Client: My target is a bacterial Hpt domain-containing protein. The site is a mostly helical surface with both nonpolar and charged side chains.

The target sequence is: MTGDGLSSPVDLSYLQEYTDGDTEMIASLLDVFRETVSESLEVLKSAIQDPSMASWKSAAHKLKGAAGYVGATHMKALCDTAQNMDEGTLEEKQARFNEILYSYERVTLFLKERKL

My starting minibinder, 94 residues long, is: EDFEKEVEELRKRIEKSSADPKEKKKLFKLIEGVMKVVDRIAELEQSGGSSEEDKEEIKKLEERAEDMISFVKIALERVIKKKKEEKEKRRRRR

Here is the predicted structure of the unmutated complex.
């Protein structure tokens, strides 16, 4: 019962359930997802050097919601960890950001391979 | 816990917002997704909902619905903010 440590980057059953397979609706939902994640990743990156955790937590919260909506459950978990940081060194924040960015890159590739 | 009430409040906020019709349409599609999950919760509660497996599934779906509602709120705020920034840019060109 060793589960792999890397499941699929996106559980597409989420989007299929919401849309009954309507490709135009799926495309619309993914447009909103990408726009939100792109903006929030920029904010998260900028917040690495901010000694206040407010922008960091806010950006992580937004990323978590977006990932949860589309079924990117691993990305969601990474964002949840980041959101719950009460303190963080520059090094710790950089590591969390890099993990989230990598998870989003996996999501993007997965979707691209499926012409989504 | 009253997801239907939260969704109705979101619908009203979207309708009253200054967002363009195209952006509103996308936001309403997000709400359709939320309602699928909310309806699934209601379905499980009606059809038995008492086993530990059903209770765990309902709990997972409720957490998912909360994340989805949060995302719709964030998406709406983002669209409103973008509209304000476009308006500010047009005023500065005069």
């Amino acid at each position: 019962m060793t589960g792999d440590g890397l499941s699929s980057p996106v559980d597409l059953s989420y989007l299929q359930e919401y849309t009954d397979g309507d490709t135009e609706m799926i495309a619309s939902l993914l447009d909103v997802f990408r726009e939100t994640v792109s903006e929030s990743l920029e904010v998260l990156k900028s917040a690495i050097q901010d000694p206040s955790m407010a922008s960091w937590k806010s950006a992580a919260h937004k990323l978590k919601g977006a990932a949860g909506y589309v079924g990117a459950t691993h990305m969601k978990a990474l964002c949840d960890t980041a959101q719950n940081m009460d303190e963080g060194t520059l090094e710790e924040k950089q590591a969390r950001f890099n993990e989230i960015l990598y998870s989003y890159e996996r999501v993007t590739l997965f979707l691209k391979e499926r012409k989504l | 816990e009253d997801f239907e009430k939260e969704v109705e409040e979101l619908r009203k906020r979207i309708e009253k917002s200054s967002a363009d019709p195209k952006e509103k349409k996308k936001l309403f599609k997000l709400i359709e997704g939320v309602m699928k999950v909310v309806d699934r919760i209601a379905e499980l509660e009606q059809s038995g909902g008492s086993s530990e497996e059903d209770k765990e599934e309902i709990k997972k779906l409720e957490e998912r619905a909360e994340d989805m509602i949060s995302f719709v709120k964030i998406a709406l705020e983002r669209v409103i903010k973008k509209k304000k920034e476009e308006k500010e840019k047009r005023r500065r060109r005069r």

Consultant: Every structure and outcome here is a computed prediction, untested by experiment. Each round is compared with the reference, the best design so far, and replacements carry forward only when they improve on it.

Client: I'm thinking about V to I at position 37 and R to V at position 78 in the binder. Worth it?

Consultant: Probably not; binding is predicted to fall sharply. I37 makes fuller contact with target Y18, but V78 only rests against target T36, whereas R78 forms salt bridges with target E35 and E39. New bridges elsewhere apparently fail to compensate.

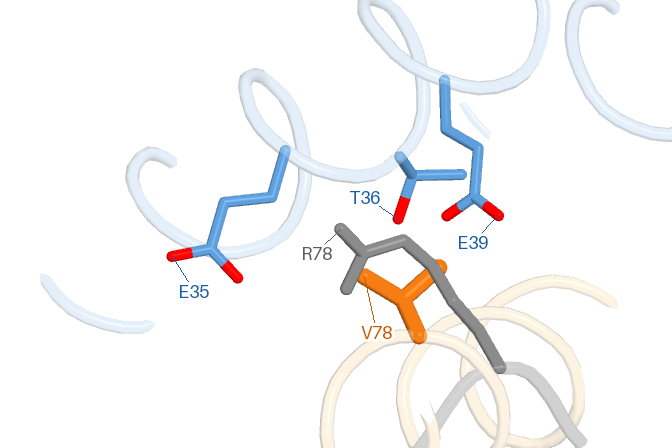
R to V at position 78, with the old side chain gray, the new one orange, and target E35, T36 and E39 blue. Here and below, any dashes link polar atoms that lie close in one sampled model; a bond that most other predictions lack is treated as absent in the text.

Client: Could V to F at position 34 and A to Y at position 75 weaken the interaction?

Consultant: Yes, they are expected to weaken it. Y75 reaches target L29 and V32, but F34 finds no lasting partner, and binder L30 loses target Y69. The added bulk may disturb the fit.

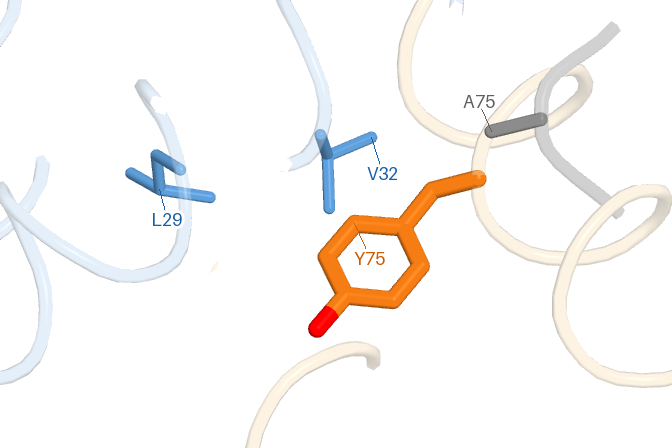
A to Y at position 75, beside target L29 and V32.

Client: What's the verdict on K to R at position 36 and D to R at position 67?

Consultant: Unfavorable: much weaker predicted binding. In the reference, K36 pairs with target D20 and D67 with target K76. The variant cannot be placed reliably, so repulsion between R67 and that lysine is only a plausible explanation.

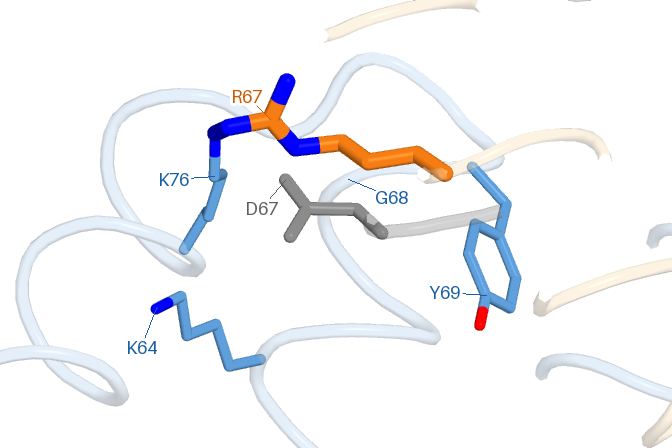
D to R at position 67, with target K64, G68, Y69 and K76.

Client: Tell me whether K to R at position 36 with F to I at position 71 is better or worse than the reference.

Consultant: Far worse, by prediction. R36 loses the bridge to target D20. F71 lies among target V32, T36, G65, A66 and Y69, while I71 meets Y18, L29 and Y69 as the binder shifts. Either replacement could be responsible.

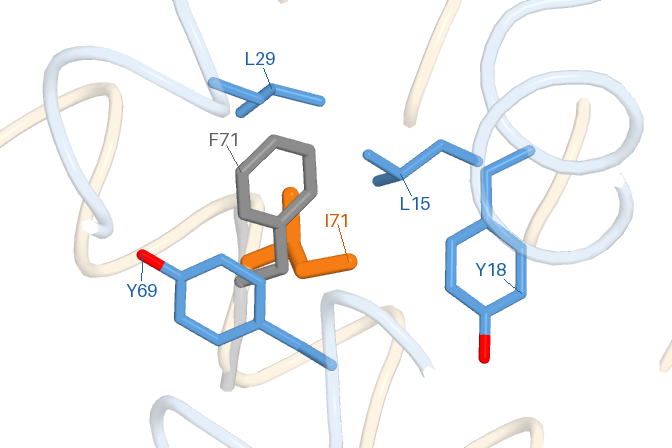
F to I at position 71, with the old binder overlaid on the new pose near target L15, Y18, L29 and Y69.

Client: Are K to H at position 29 and A to L at position 75 worth making?

Consultant: Probably not; predicted binding drops. H29 keeps target M25 but loses the hydrogen bond to target S28. L75 settles against target V32 while binder F71 loses it, suggesting competition for space.

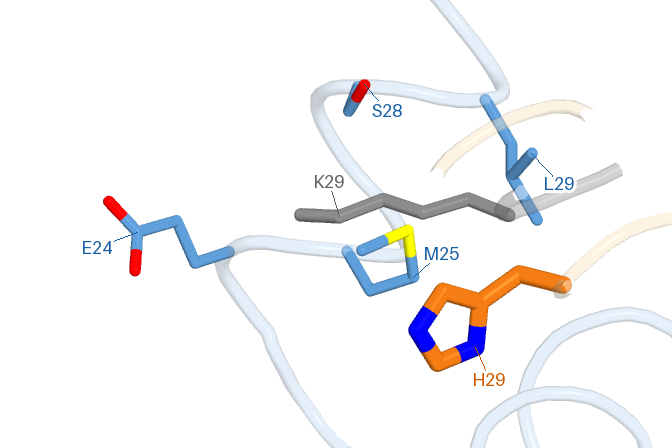
K to H at position 29, near target E24, M25, S28 and L29.

Client: Could K to Q at position 26 and D to E at position 67 hurt binding?

Consultant: Yes, modelled binding weakens. Position 26 trades target V32 for a hydrogen bond to S28, and E67 bridges to target K64 as well as K76. These contacts don't readily explain the decline.

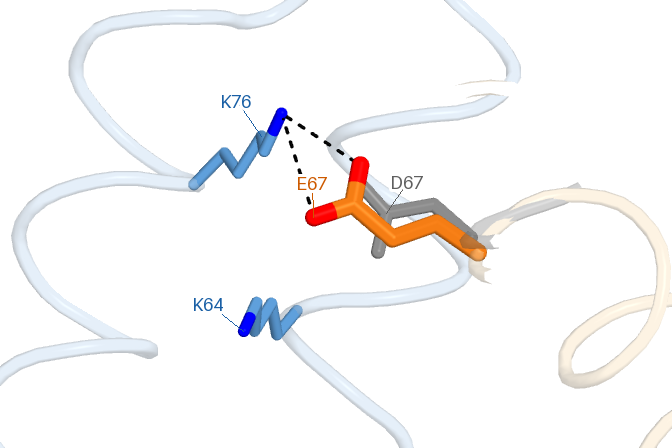
D to E at position 67, with target K64 and K76.

Client: What's your verdict on L to I at position 30 and K to L at position 36?

Consultant: Unfavorable: a large predicted loss. The binder moves, and I30 merely grazes target Y18, where leucine contacts target L29 and Y69. Uncharged L36 cannot pair with target D20. Altered branching and lost charge may both matter.

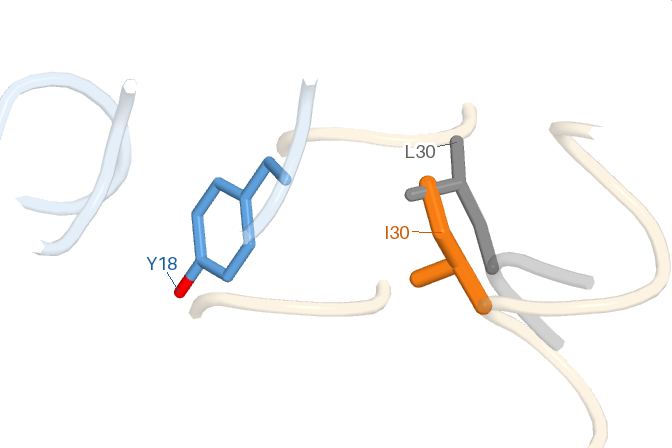
L to I at position 30, with the old binder overlaid on the new pose near target Y18.

Client: Better or worse with G to E at position 33 and K to L at position 36?

Consultant: Predicted to be far worse, with no dependable placement. G33 sits just within reach of target Y18 and Y69, where a glutamate may not fit, and L36 again removes the charge facing target D20.

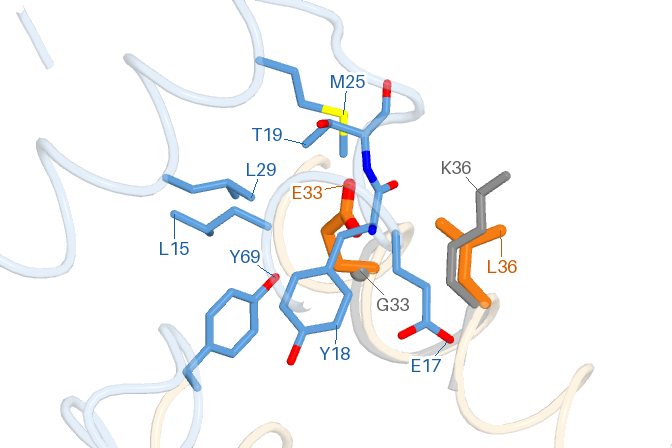
G to E at position 33 and K to L at position 36, overlaid on the earlier pose near target E17, Y18, T19 and Y69.

Client: Would R to W at position 64 and F to L at position 71 pay off?

Consultant: Probably not; a steep fall in binding is predicted. W64 spreads over target Y14, L15, Y18 and Y69 but gives up arginine's salt bridge to E17 and hydrogen bond to Y18. L71 loses target G65. Broader nonpolar contact seems a poor exchange.

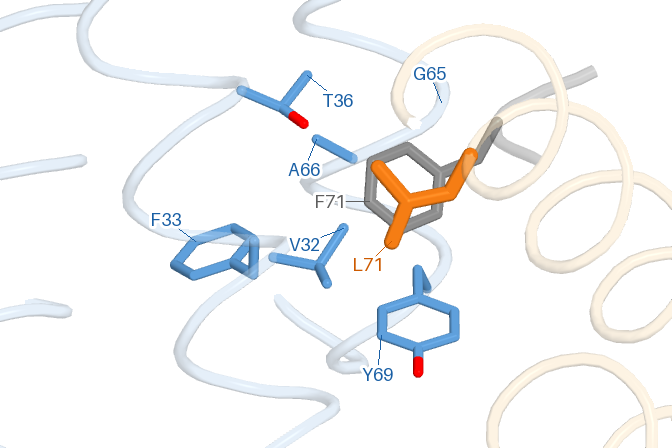
F to L at position 71, among target V32, F33, T36, G65, A66 and Y69.

Client: Might F to L at position 71 with I to V at position 74 weaken the interaction?

Consultant: Yes, the predicted weakening is large. In a shifted pose, L71 retains only target Y69, and V74 leaves target K62 to brush T36. The smaller side chains probably underfill this surface.

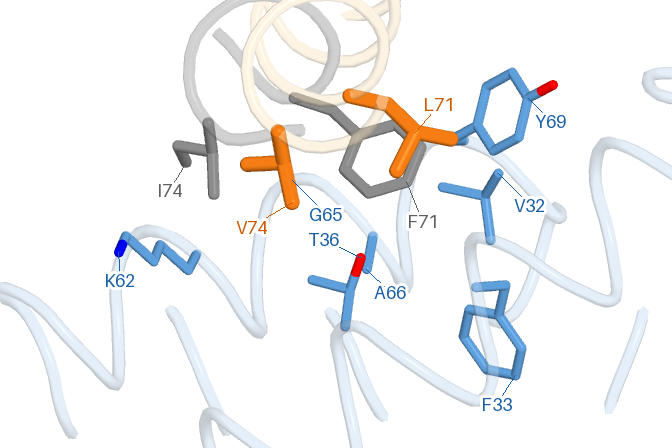
F to L at position 71 and I to V at position 74, near target V32, T36, K62 and Y69.

Client: What's the verdict on M to S at position 68 and A to V at position 75?

Consultant: Favorable: stronger predicted binding, so both enter the reference. M68 lies against target Y18 and Y69; S68 keeps Y69 and hydrogen-bonds to Y18. V75, like alanine, skims target V32, and also L29. Binder D67 gains target G65 and G68, perhaps because the helix seats closer, but neither replacement can be credited alone.

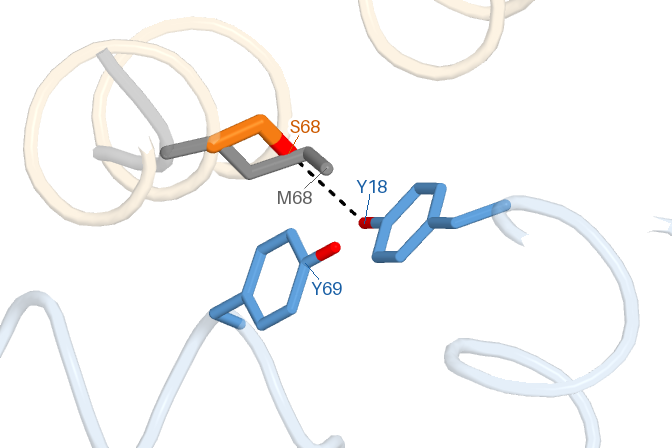
M to S at position 68, beside target Y18 and Y69.

Client: Do K to H at position 29 and L to M at position 30 leave binding better or worse than this new reference?

Consultant: Neither; predicted binding is about equal, so they are not kept. M30 adds target Y69 to leucine's contact with L29, while H29 loses target T19 and a salt bridge to D22. The effects may cancel.

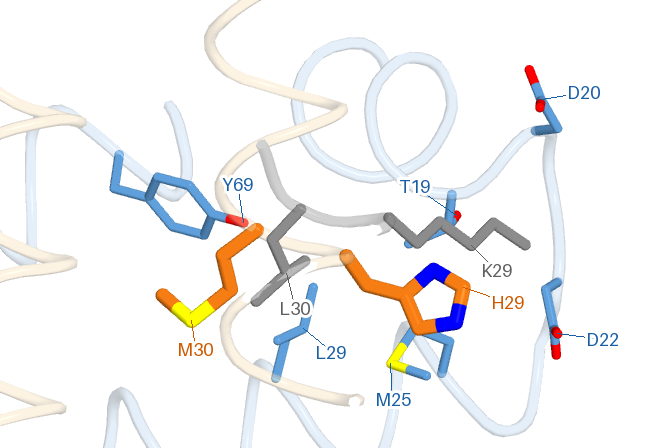
K to H at position 29 and L to M at position 30, near target T19, D22, M25, L29 and Y69.

Client: How about K to I at position 26 with L to M at position 30? Worth it?

Consultant: Probably, yes. A gain in binding is predicted, and both join the reference. Position 26 moves from target M25 to S28, M30 spans target L29 and Y69, and binder F71 regains target T36 and G65, though binder S68 loses its hydrogen bond. The previous round also has M30, so the difference may come from adding I26, keeping K29, or both.

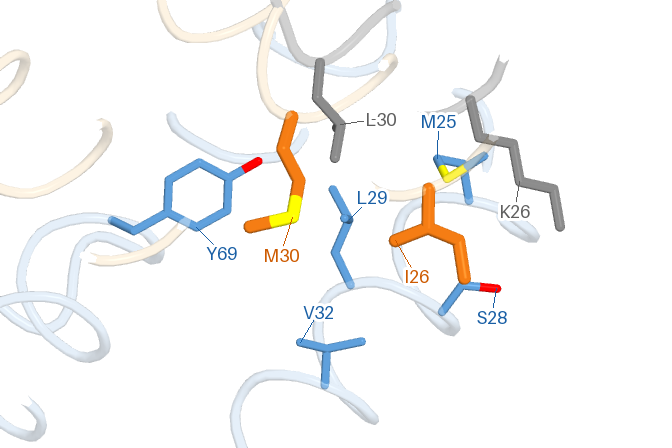
K to I at position 26 and L to M at position 30, near target M25, S28, L29, V32 and Y69.

Client: Could F to Q at position 71 and R to Y at position 78 weaken binding?

Consultant: Yes, severely, in the prediction. The binder shifts, and polar Q71 loses target V32, F33, T36 and A66, a largely nonpolar patch that likely suits a phenyl ring. Y78 touches target T36 but cannot form arginine's salt bridges.

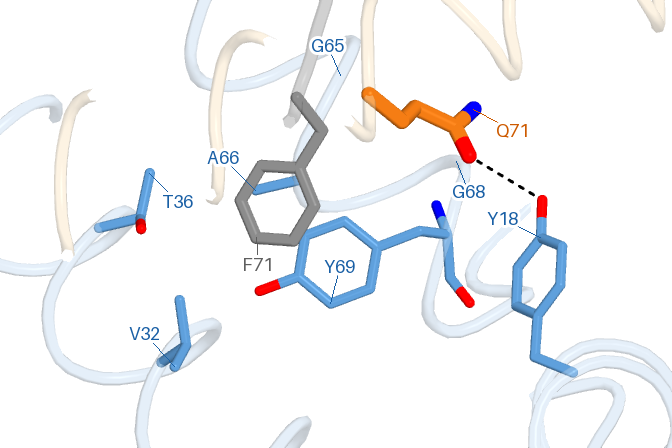
F to Q at position 71, near target V32, T36, G65, A66, G68 and Y69.

Client: Your verdict on K to R at position 36 and R to F at position 78?

Consultant: Unfavorable: binding is expected to be much weaker. R36 hydrogen-bonds to the target backbone at E17 and Y18 but loses the D20 bridge. F78 lies against target V32, E35 and T36, with no charge to offer the glutamates.

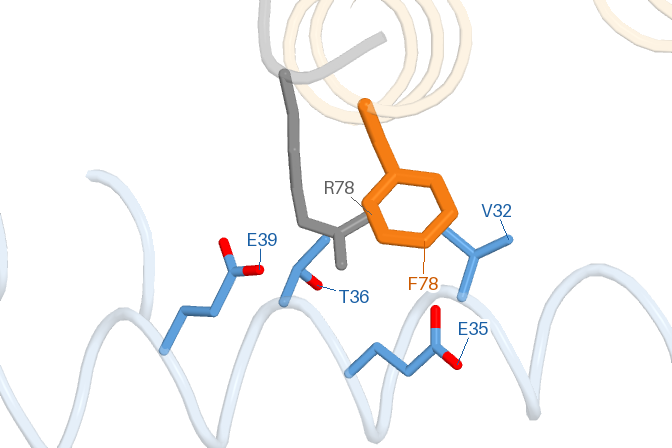
R to F at position 78, with target V32, E35, T36 and E39.

Client: And K to R at position 29 with R to F at position 78: better or worse?

Consultant: Worse, as modelled. R29 keeps target M25, adding a salt bridge to D22 and a hydrogen bond to the T19 backbone. F78 contacts target E35, T36 and E39 without charge pairing, and binder F71 loses target V32 and T36. Those losses seem to dominate.

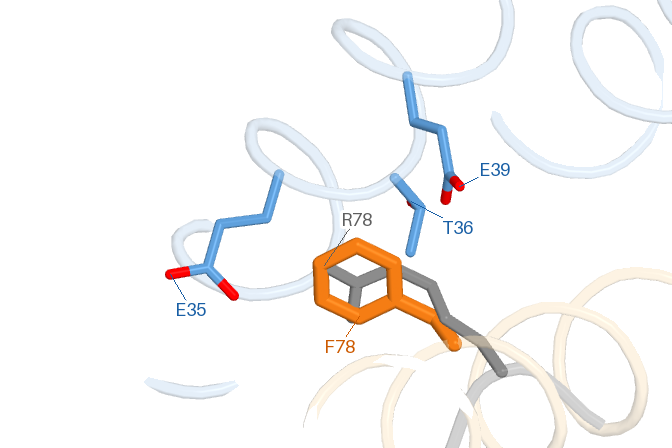
R to F at position 78, beside target E35, T36 and E39.

Client: Is K to V at position 25 with F to L at position 71 worthwhile?

Consultant: Probably not; computed binding falls a long way. V25 lacks lysine's contact with target M25, and L71 slides toward target Y18 and L29, keeping Y69, as the binder repositions. Leucine again seems unable to stand in for the ring.

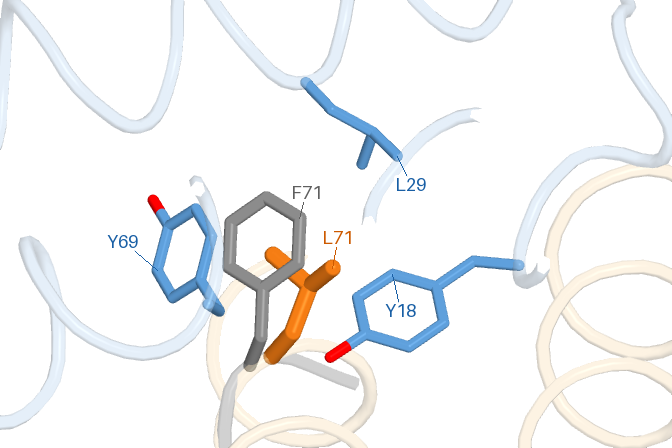
F to L at position 71, with the old binder overlaid on the new pose near target Y18, L29 and Y69.

Client: Could I to E at position 26 and R to K at position 78 loosen the interaction?

Consultant: Yes, weaker binding is predicted. E26 only grazes target M25 and S28, where isoleucine sits against S28. K78 preserves the bridges to target E35 and E39 but fits less closely against E39. Charge alone may not suffice, although E26 could equally be the cause.

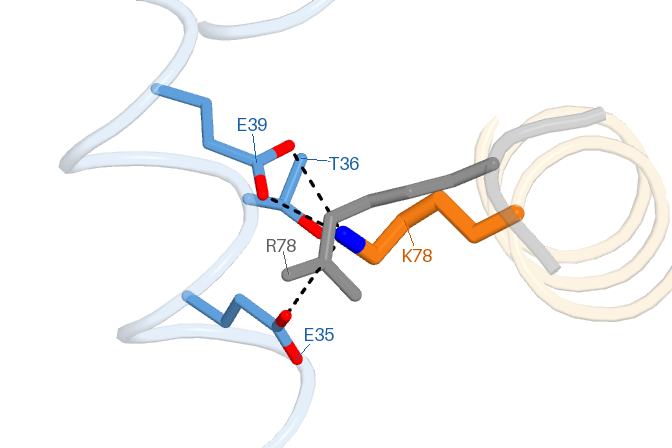
R to K at position 78, with target E35, T36 and E39.

Client: What's the verdict on G to A at position 33 and R to N at position 64?

Consultant: Unfavorable: far weaker predicted binding. A33 makes fuller contact with target Y18 than glycine does, but the short, neutral N64 loses target Y14, the E17 salt bridge and the Y18 hydrogen bond. That loss is a likely cause, though crowding by A33 is possible.

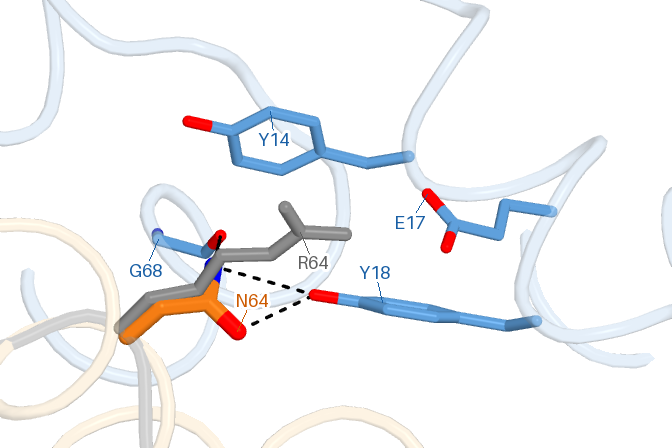
R to N at position 64, near target Y14, E17, Y18 and G68.

Client: Which design comes out best overall?

Consultant: The one combining K to I at position 26, L to M at position 30, M to S at position 68 and A to V at position 75. It is predicted to bind far better than the start, with a confidently modelled interface.

Its sequence is: EDFEKEVEELRKRIEKSSADPKEKKILFKMIEGVMKVVDRIAELEQSGGSSEEDKEEIKKLEERAEDSISFVKIVLERVIKKKKEEKEKRRRRR

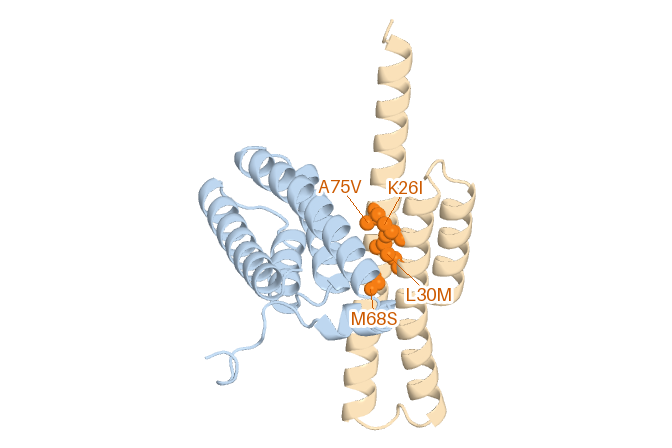
The final complex, with the target pale blue, the binder pale orange and side chains that differ from the start as orange spheres.

Client: So what does this target want from a binder?

Consultant: The replacements come in pairs, so individual roles are inferred. On the binder's third helix, the predictions favor an aromatic F71 against target V32, F33, T36, G65, A66 and Y69. Around it they favor complementary charges: R64 for target E17, D67 for target K76, and R78 for target E35 and E39. Compact S68 and V75 do well together, and I74 rests against target K62.

On the second helix, they favor K36 for target D20, K29 along target T19 and M25, and nonpolar I26 and M30 facing target S28, L29 and Y69.

They argue against aliphatic or polar substitutes for F71, removing the positive charge at 36, 64 or 78, reversing the charge at 67, and large side chains at 33 or 75. Even charge-preserving replacements at 36, 67 and 78 appear only in designs with weaker predicted binding, so reach and shape probably matter alongside charge.